Q: The target is Regulator of sigma D from Celerinatantimonas: MLKRVAQAQQRWGGASQVIDNWLAERSQLIVEYCQLVGQKQPKSMQKLPQLEQIQHFCHHLVDYVSTGHFGVFDQIIEDCQDYRRVHGYIQQLAPTTEIIVDFYDKYVEVSDLSELNEFIDTLGIIGESLENRFAIEDKLLAELYQHVVAEQAQTNP
The starting antibody Fv, with heavy (H:) and light (L:) chains each numbered sequentially, is: VH: EVQLVESGGGLVQPGRSLRLSCAASGFPLHRYSMHWVRQAPGKGLEWVSGIAPLRSTTGYADSVKGRFTISRDNAKNSLYLQMNSLRAEDTALYYCAKYDGLYPRPDEDSNVWGQGTMVTVSS VL: DIQMTQSPSSVSASVGDRVTITCRATQGIRRGLAWYQQKPGKAPKLLIYAAIFLHSGVPSRFSGSGSGTDFTLTISSLQPEDFATYYCQQYSETSWTFGGGTKVEIK

Backbone model:
Amino acid sequence: MLKRVAQAQQRWGGASQVIDNWLAERSQLIVEYCQLVGQKQPKSMQKLPQLEQIQHFCHHLVDYVSTGHFGVFDQIIEDCQDYRRVHGYIQQLAPTTEIIVDFYDKYVEVSDLSELNEFIDTLGIIGESLENRFAIEDKLLAELYQHVVAEQAQTNP
Amino acid sequence: EVQLVESGGGLVQPGRSLRLSCAASGFPLHRYSMHWVRQAPGKGLEWVSGIAPLRSTTGYADSVKGRFTISRDNAKNSLYLQMNSLRAEDTALYYCAKYDGLYPRPDEDSNVWGQGTMVTVSS
Amino acid sequence: DIQMTQSPSSVSASVGDRVTITCRATQGIRRGLAWYQQKPGKAPKLLIYAAIFLHSGVPSRFSGSGSGTDFTLTISSLQPEDFATYYCQQYSETSWTFGGGTKVEIK
């Protein structure tokens, strides 16, 4: 995940401040995920993840999804050449959004973590869902990039 | 079945308060942007207030800012509008509306409005 | 504050006519515009979102166009069930603004 974020920022960074901020949020989200996964392999079986850390990750997940939907995707549709294909990609995000929101609903107000194995499995599902989501989001960014390159070729003889 | 049912309307004197409720069924209300829209008798639609999906970010029309408060109770799957310092111009049918602003789901009814609850502010 | 100016305020048309309704925003709203249909005694029904996309179940005779500040709803061949008032709406996650409405009267 960190390599994919660096690649996205290298390819798409500077296209707009909104996209730059969004890619920075993606990087931060991945760091928090990795920290949760690392704590799930503690040296002590009695050490649980801090509930506040889980809650913070849940809030960041939904902030990331909201920033994409309300800040980035509308800008991509406006600026892209094939807005119907871009809209189709946005609709393909729905399965990953469902998984993220289900995780949020289950853990955002957690008062005890009685099933550690279930949490570990769910955290794995979140990791897979984020990888799938980032792949689709990168297709969205590629649609914008192809438009920008075409515009620059016409204006830079 | 996806449904929104408003309640809490009635006849009230200017300066008083009312609290409207909107009970959602068939979907988790907090996953959608939720809005109050009003329509005075014989008039057009006027947006009143909205609340973002998943978080507590809210917005208000200038005509109600400082007097009305939108809120959500996820455990009760319900949306609320607290209306203080009511005025005659607040008289309207108040709709609760669900909008699929966060993510489109091809197999869901993405836009649902209630039937409305009537608020009459008159001395 | 974004305001939405909708025109005409009413239109009389026959079944089969092409009807065009326009909406102008006071500021650029990109494609953050929706169109609604409201029949007497009923709640509004979404027709078009993101200025150009048909909502599920809406007949293909409805279409939307525009971006920025100028938007159009077109009914390509008016049907008897299209007698209604139509509203444009600017939307964001927590902020909406409606146009004044256009009443479409058959005949």

A: All structures and binding outcomes here are computed predictions, not measurements.

Q: In which direction do H:arginine 55 to tyrosine, H:proline 104 to serine and L:arginine 30 to isoleucine push binding?

A: Downward, by prediction. In the parent, H:Arg55 forms a salt bridge with target Asp63, H:Pro104 rests on target Gln91, and L:Arg30 lies against target Gln75 and Glu78. The candidate has no reliable pose, and the mutations' effects cannot be separated.

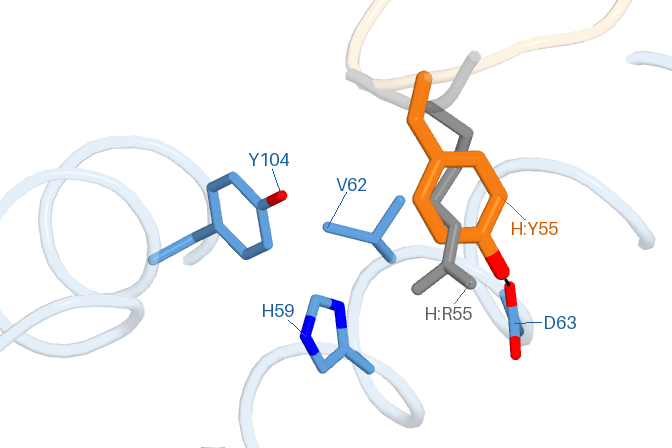
H:arginine 55 to tyrosine, old side chain gray and new orange, with target His59, Val62 and Asp63 in blue. Here and below, any dashes link polar atoms that lie close in one sampled model; only those that persist from model to model count as bonds in the text.

Q: I only want improvements. Does combining H:arginine 55 to asparagine, L:arginine 31 to aspartate and L:phenylalanine 53 to histidine qualify?

A: It doesn't; predicted binding goes down. The new contacts are uncertain, but neutral asparagine cannot keep the salt bridge to target Asp63. Aspartate also brings negative charge near target Glu78, and histidine offers target Tyr83 and His87 a smaller, more polar ring. Any of these could hurt.

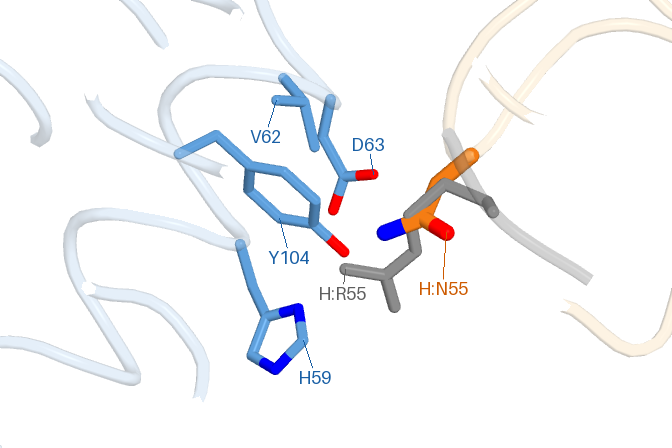
H:arginine 55 to asparagine, near target His59, Val62 and Asp63.

Q: Is the binder worse than the parent after H:arginine 55 to tyrosine, H:leucine 102 to methionine and L:arginine 30 to histidine?

A: Yes, it is predicted to bind worse. Two arginines beside acidic target residues disappear, and flexible methionine replaces a leucine seated on target Val65, Ser66 and Phe70. Without a dependable pose, the cause stays open.

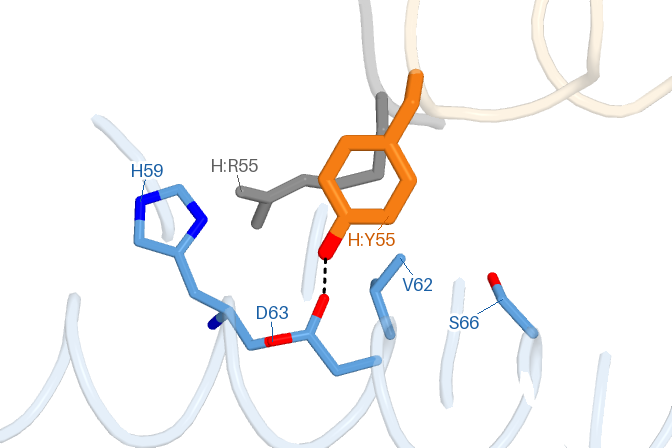
H:arginine 55 to tyrosine, near target Val62, Asp63 and Ser66.

Q: Does L:arginine 31 to tryptophan alone strengthen the hold on the target?

A: No, modelled binding gets weaker. The arginine only grazes target Ile77 and Glu78, and the tryptophan cannot be placed with confidence, so the contacts do not explain the drop.

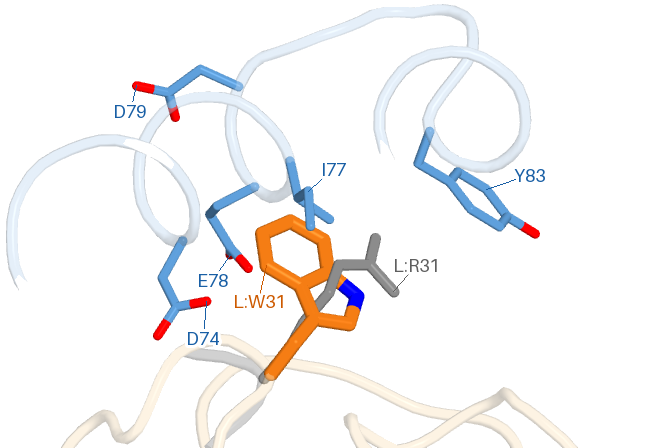
L:arginine 31 to tryptophan, overlaid on the parent's pose, near target Asp74, Ile77 and Glu78.

Q: After H:leucine 54 to histidine, H:tyrosine 103 to valine and H:arginine 105 to phenylalanine, how well does it bind?

A: Far less well, the prediction says. In the parent, H:Leu54 covers target Val62 and Val101, H:Tyr103 meets target Thr97, and H:Arg105 pairs with target Glu98. No clear pose emerges, but losing nonpolar packing and a salt bridge together is plausibly costly.

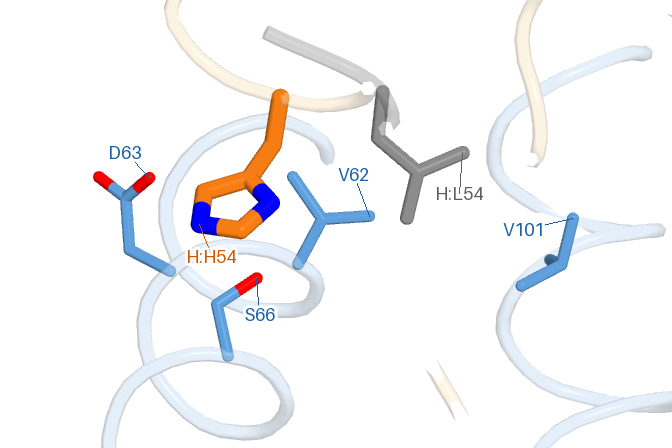
H:leucine 54 to histidine, overlaid on the parent's pose, near target Val62 and Val101.

Q: Which way does L:tyrosine 91 to phenylalanine push binding?

A: Upward, by prediction, and this candidate becomes the parent. Neither ring at this CDR-L3 position touches the target steadily, so removing the hydroxyl presumably acts indirectly. Elsewhere, H:Arg31 gains a salt bridge to target Glu98 and L:Arg31 reaches target Tyr83, while L:Tyr49 loses its hydrogen bond to target His87.

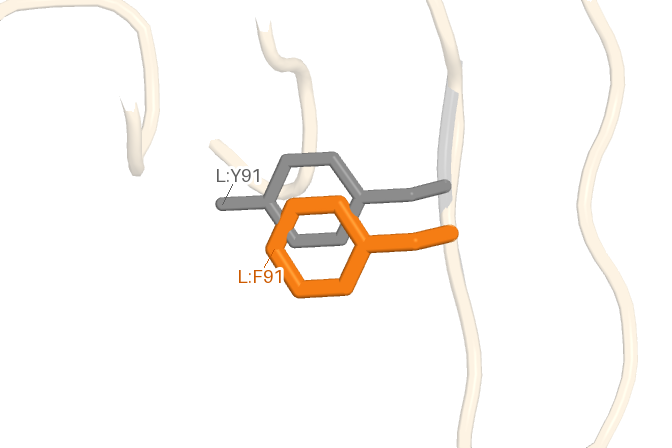
L:tyrosine 91 to phenylalanine, with no target residue close enough to draw.

Q: Do H:aspartate 100 to serine, H:tyrosine 103 to leucine and L:arginine 31 to tyrosine qualify as an improvement?

A: They don't; computed binding falls. H:Asp100 has no stable target contact, whereas H:Tyr103 lies on target Thr97 and Glu98, and L:Arg31 on target Tyr83. Losing the CDR-H3 ring may matter, though the new arrangement is unresolved.

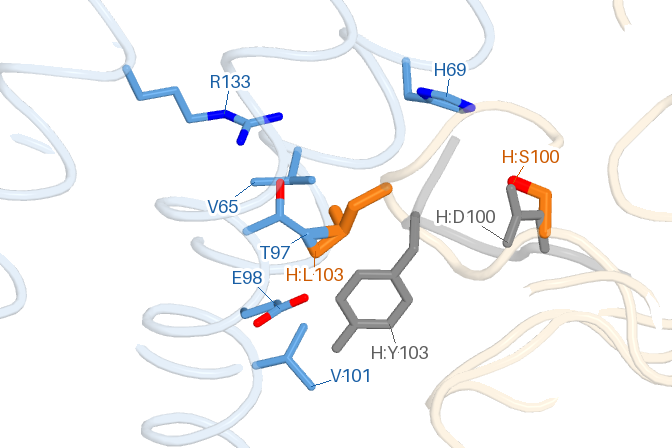
H:tyrosine 103 to leucine and H:aspartate 100 to serine, near target His69, Thr97 and Glu98.

Q: Is the binder worse after L:isoleucine 29 to serine?

A: No, it is predicted to bind far better and becomes the parent. The isoleucine has no steady contact, and serine merely brushes target Asp74 and Glu78. Its neighbours shift, however: L:Arg30 gains a backbone hydrogen bond to target Glu78 and trades target Gln75 for Tyr83, while L:Arg31 leaves that tyrosine and bonds to the backbone of target His69. A small polar residue may let CDR-L1 settle better, outweighing the lost bridge between H:Arg31 and target Glu98.

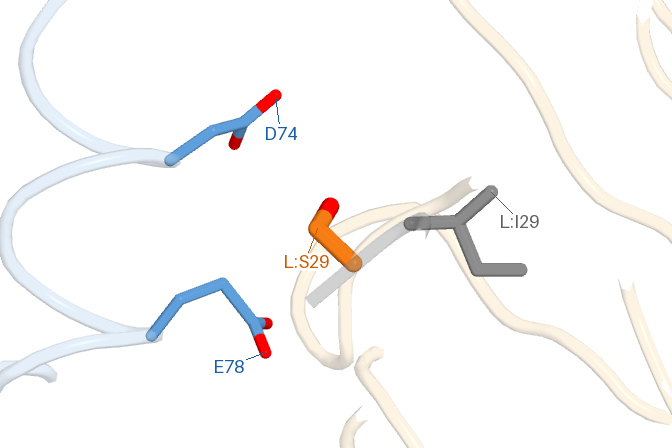
L:isoleucine 29 to serine, with the old binder overlaid on the new pose, near target Asp74 and Glu78.

Q: Does H:tyrosine 103 to tryptophan strengthen binding?

A: No, predicted binding stays roughly where it was, so the parent stands. The larger ring keeps target Thr97 and adds Val65, Phe70 and Val101, but leaves Glu98. Meanwhile, H:Leu102 loses its packing against target Val65, as does L:Arg31 against target His69. Gains and losses seem to cancel.

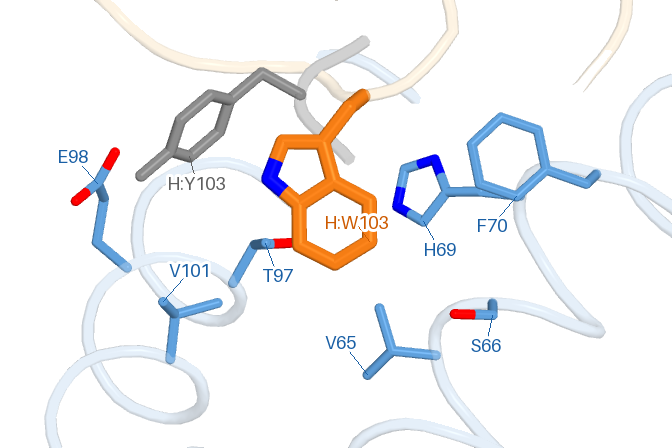
H:tyrosine 103 to tryptophan, near target Val65, Phe70, Thr97 and Val101.

Q: After H:arginine 55 to tyrosine on its own, how well does it bind?

A: Probably less well, going by the prediction. Tyrosine still touches target Val62 and hydrogen-bonds to Asp63 and the His59 backbone, but gives up the Asp63 salt bridge and the Ser66 contacts. Although H:Arg31 regains target Glu98, the result suggests that neutral hydrogen bonds cannot replace this CDR-H2 charge.

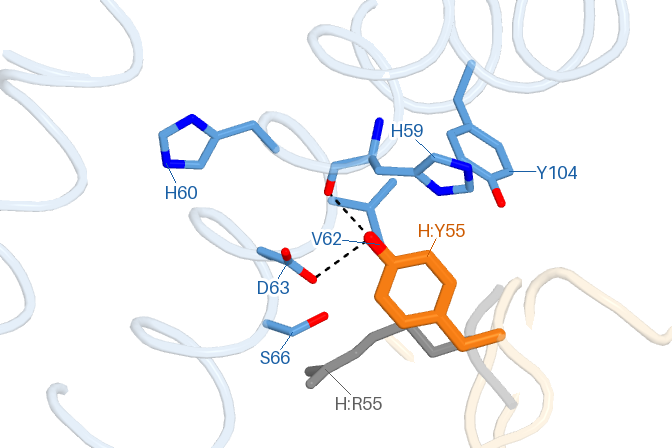
H:arginine 55 to tyrosine, near target His59, Val62, Asp63 and Ser66.

Q: Where do H:tyrosine 99 to aspartate, H:tyrosine 103 to phenylalanine and L:arginine 31 to tryptophan push binding?

A: Upward in the model, and all three carry forward. L:Trp31 gives up a salt bridge to target Asp74, but keeps the bond to the target's His69 backbone and spreads across His69, Phe73, Asp74, Ile77 and Ile90. H:Phe103 adds target Val101 to Thr97 and Glu98, while H:Asp99, like the tyrosine before it, makes no steady contact. L:Ser29 now bonds to target Asp74, and target Phe70 gains L:Phe91 but loses H:Pro53.

The same tryptophan lowers predicted binding in the starting design, so it may depend on the altered light chain or its companion mutations. None can take the credit alone.

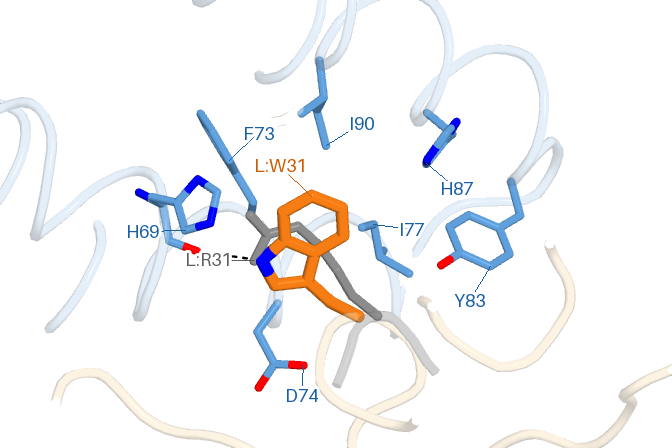
L:arginine 31 to tryptophan, near target His69, Phe73, Asp74, Ile77 and Ile90.

Q: Do H:histidine 30 to glutamine, H:serine 33 to threonine and L:tyrosine 49 to phenylalanine count as an improvement?

A: They don't; predicted binding drops sharply. H:His30 touches and hydrogen-bonds to target Asp105, while H:Ser33 only skims target Phe70, and framework L:Tyr49 target His87 and Gln91. Losing the histidine is a natural suspect, but it is not tested alone and the pose is uncertain.

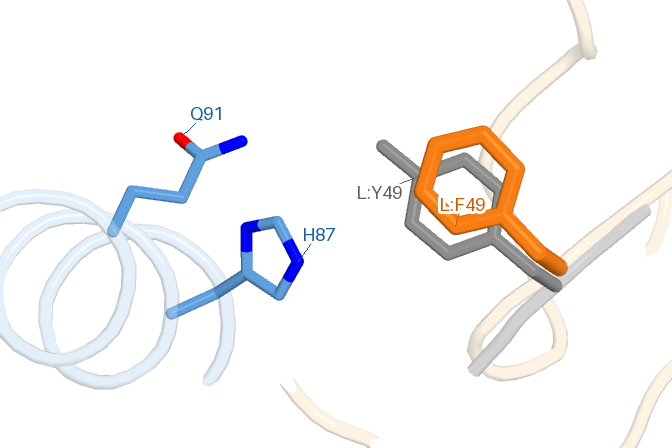
L:tyrosine 49 to phenylalanine, overlaid on the parent's pose, near target His87 and Gln91.

Q: Is the binder worse than the parent after H:leucine 102 to phenylalanine?

A: No, it is expected to bind about the same, and leucine stays. Phenylalanine keeps target Val65, Ser66, His69 and Phe70 and extends to Val62, Thr97 and Val101, while L:Arg30 loses packing against target Glu78. Leucine apparently fills this patch well enough already.

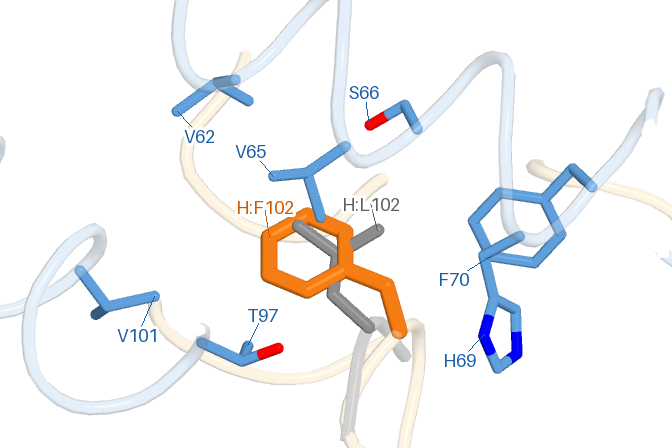
H:leucine 102 to phenylalanine, near target Val65, Ser66, His69 and Phe70.

Q: Do H:leucine 54 to threonine, H:phenylalanine 103 to asparagine and L:tyrosine 49 to asparagine strengthen the hold?

A: No, predicted binding gets much weaker. H:Leu54 covers target Val62, Val101 and Tyr104, and H:Phe103 shares Val101, while L:Tyr49 hardly reaches the target. Smaller polar residues probably cover this nonpolar surface poorly, though there is no trustworthy pose to confirm it.

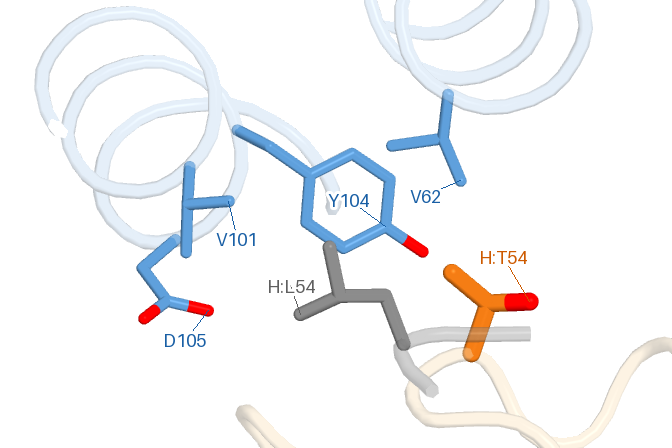
H:leucine 54 to threonine, overlaid on the parent's pose, near target Val62, Val101 and Tyr104.

Q: After L:phenylalanine 53 to serine, L:phenylalanine 91 to tyrosine and L:glutamate 93 to isoleucine, how well does it bind?

A: Far less well, by prediction. L:Ser53 loses the ring's packing against target Tyr83, Arg84 and His87, and L:Tyr91 loses target Phe70, which L:Ile93 still touches. L:Arg30 also lets go of target Glu78, and L:Trp31 of target Phe73. H:Arg55 picks up target His59, but the light chain's grip seems broadly loosened.

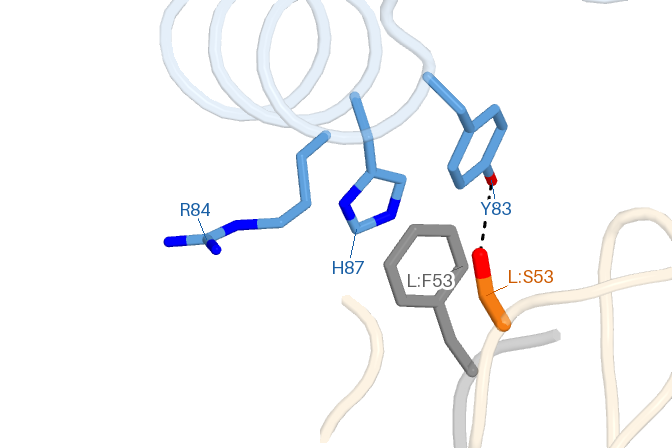
L:phenylalanine 53 to serine, near target Tyr83, Arg84 and His87.

Q: Which design comes out best overall?

A: The one carrying H:Asp99, H:Phe103, L:Ser29, L:Trp31 and L:Phe91, which has a confidently modelled interface and is predicted to bind far better than the start: VH: EVQLVESGGGLVQPGRSLRLSCAASGFPLHRYSMHWVRQAPGKGLEWVSGIAPLRSTTGYADSVKGRFTISRDNAKNSLYLQMNSLRAEDTALYYCAKDDGLFPRPDEDSNVWGQGTMVTVSS VL: DIQMTQSPSSVSASVGDRVTITCRATQGSRWGLAWYQQKPGKAPKLLIYAAIFLHSGVPSRFSGSGSGTDFTLTISSLQPEDFATYYCQQFSETSWTFGGGTKVEIK

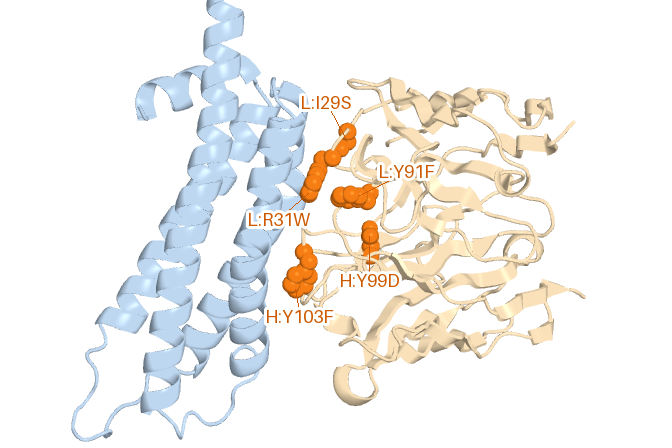
The final complex, target pale blue and binder pale orange, with side chains that differ from the start as orange spheres.

Q: What does this target want from a binder?

A: The predictions favor nonpolar cover for its helices: H:Leu54, H:Leu102 and an aromatic such as H:Phe103 over target Val62, Val65, Phe70 and Val101. They also favor partners for its acidic residues, most clearly H:Arg55 for target Asp63, with H:His30 and H:Arg31 retained beside target Asp105.

On the light chain, they favor small, polar L:Ser29 and hydroxyl-free L:Phe91, each supported by a single mutation. The rings of L:Phe53 against target Tyr83 and His87, and of L:Trp31 against target Phe73 and Ile77, have support only from combinations.

They argue against neutralizing H:Arg55 or swapping the nonpolar contacts for small polar side chains, and show no gain from the extra bulk of H:Phe102 or H:Trp103.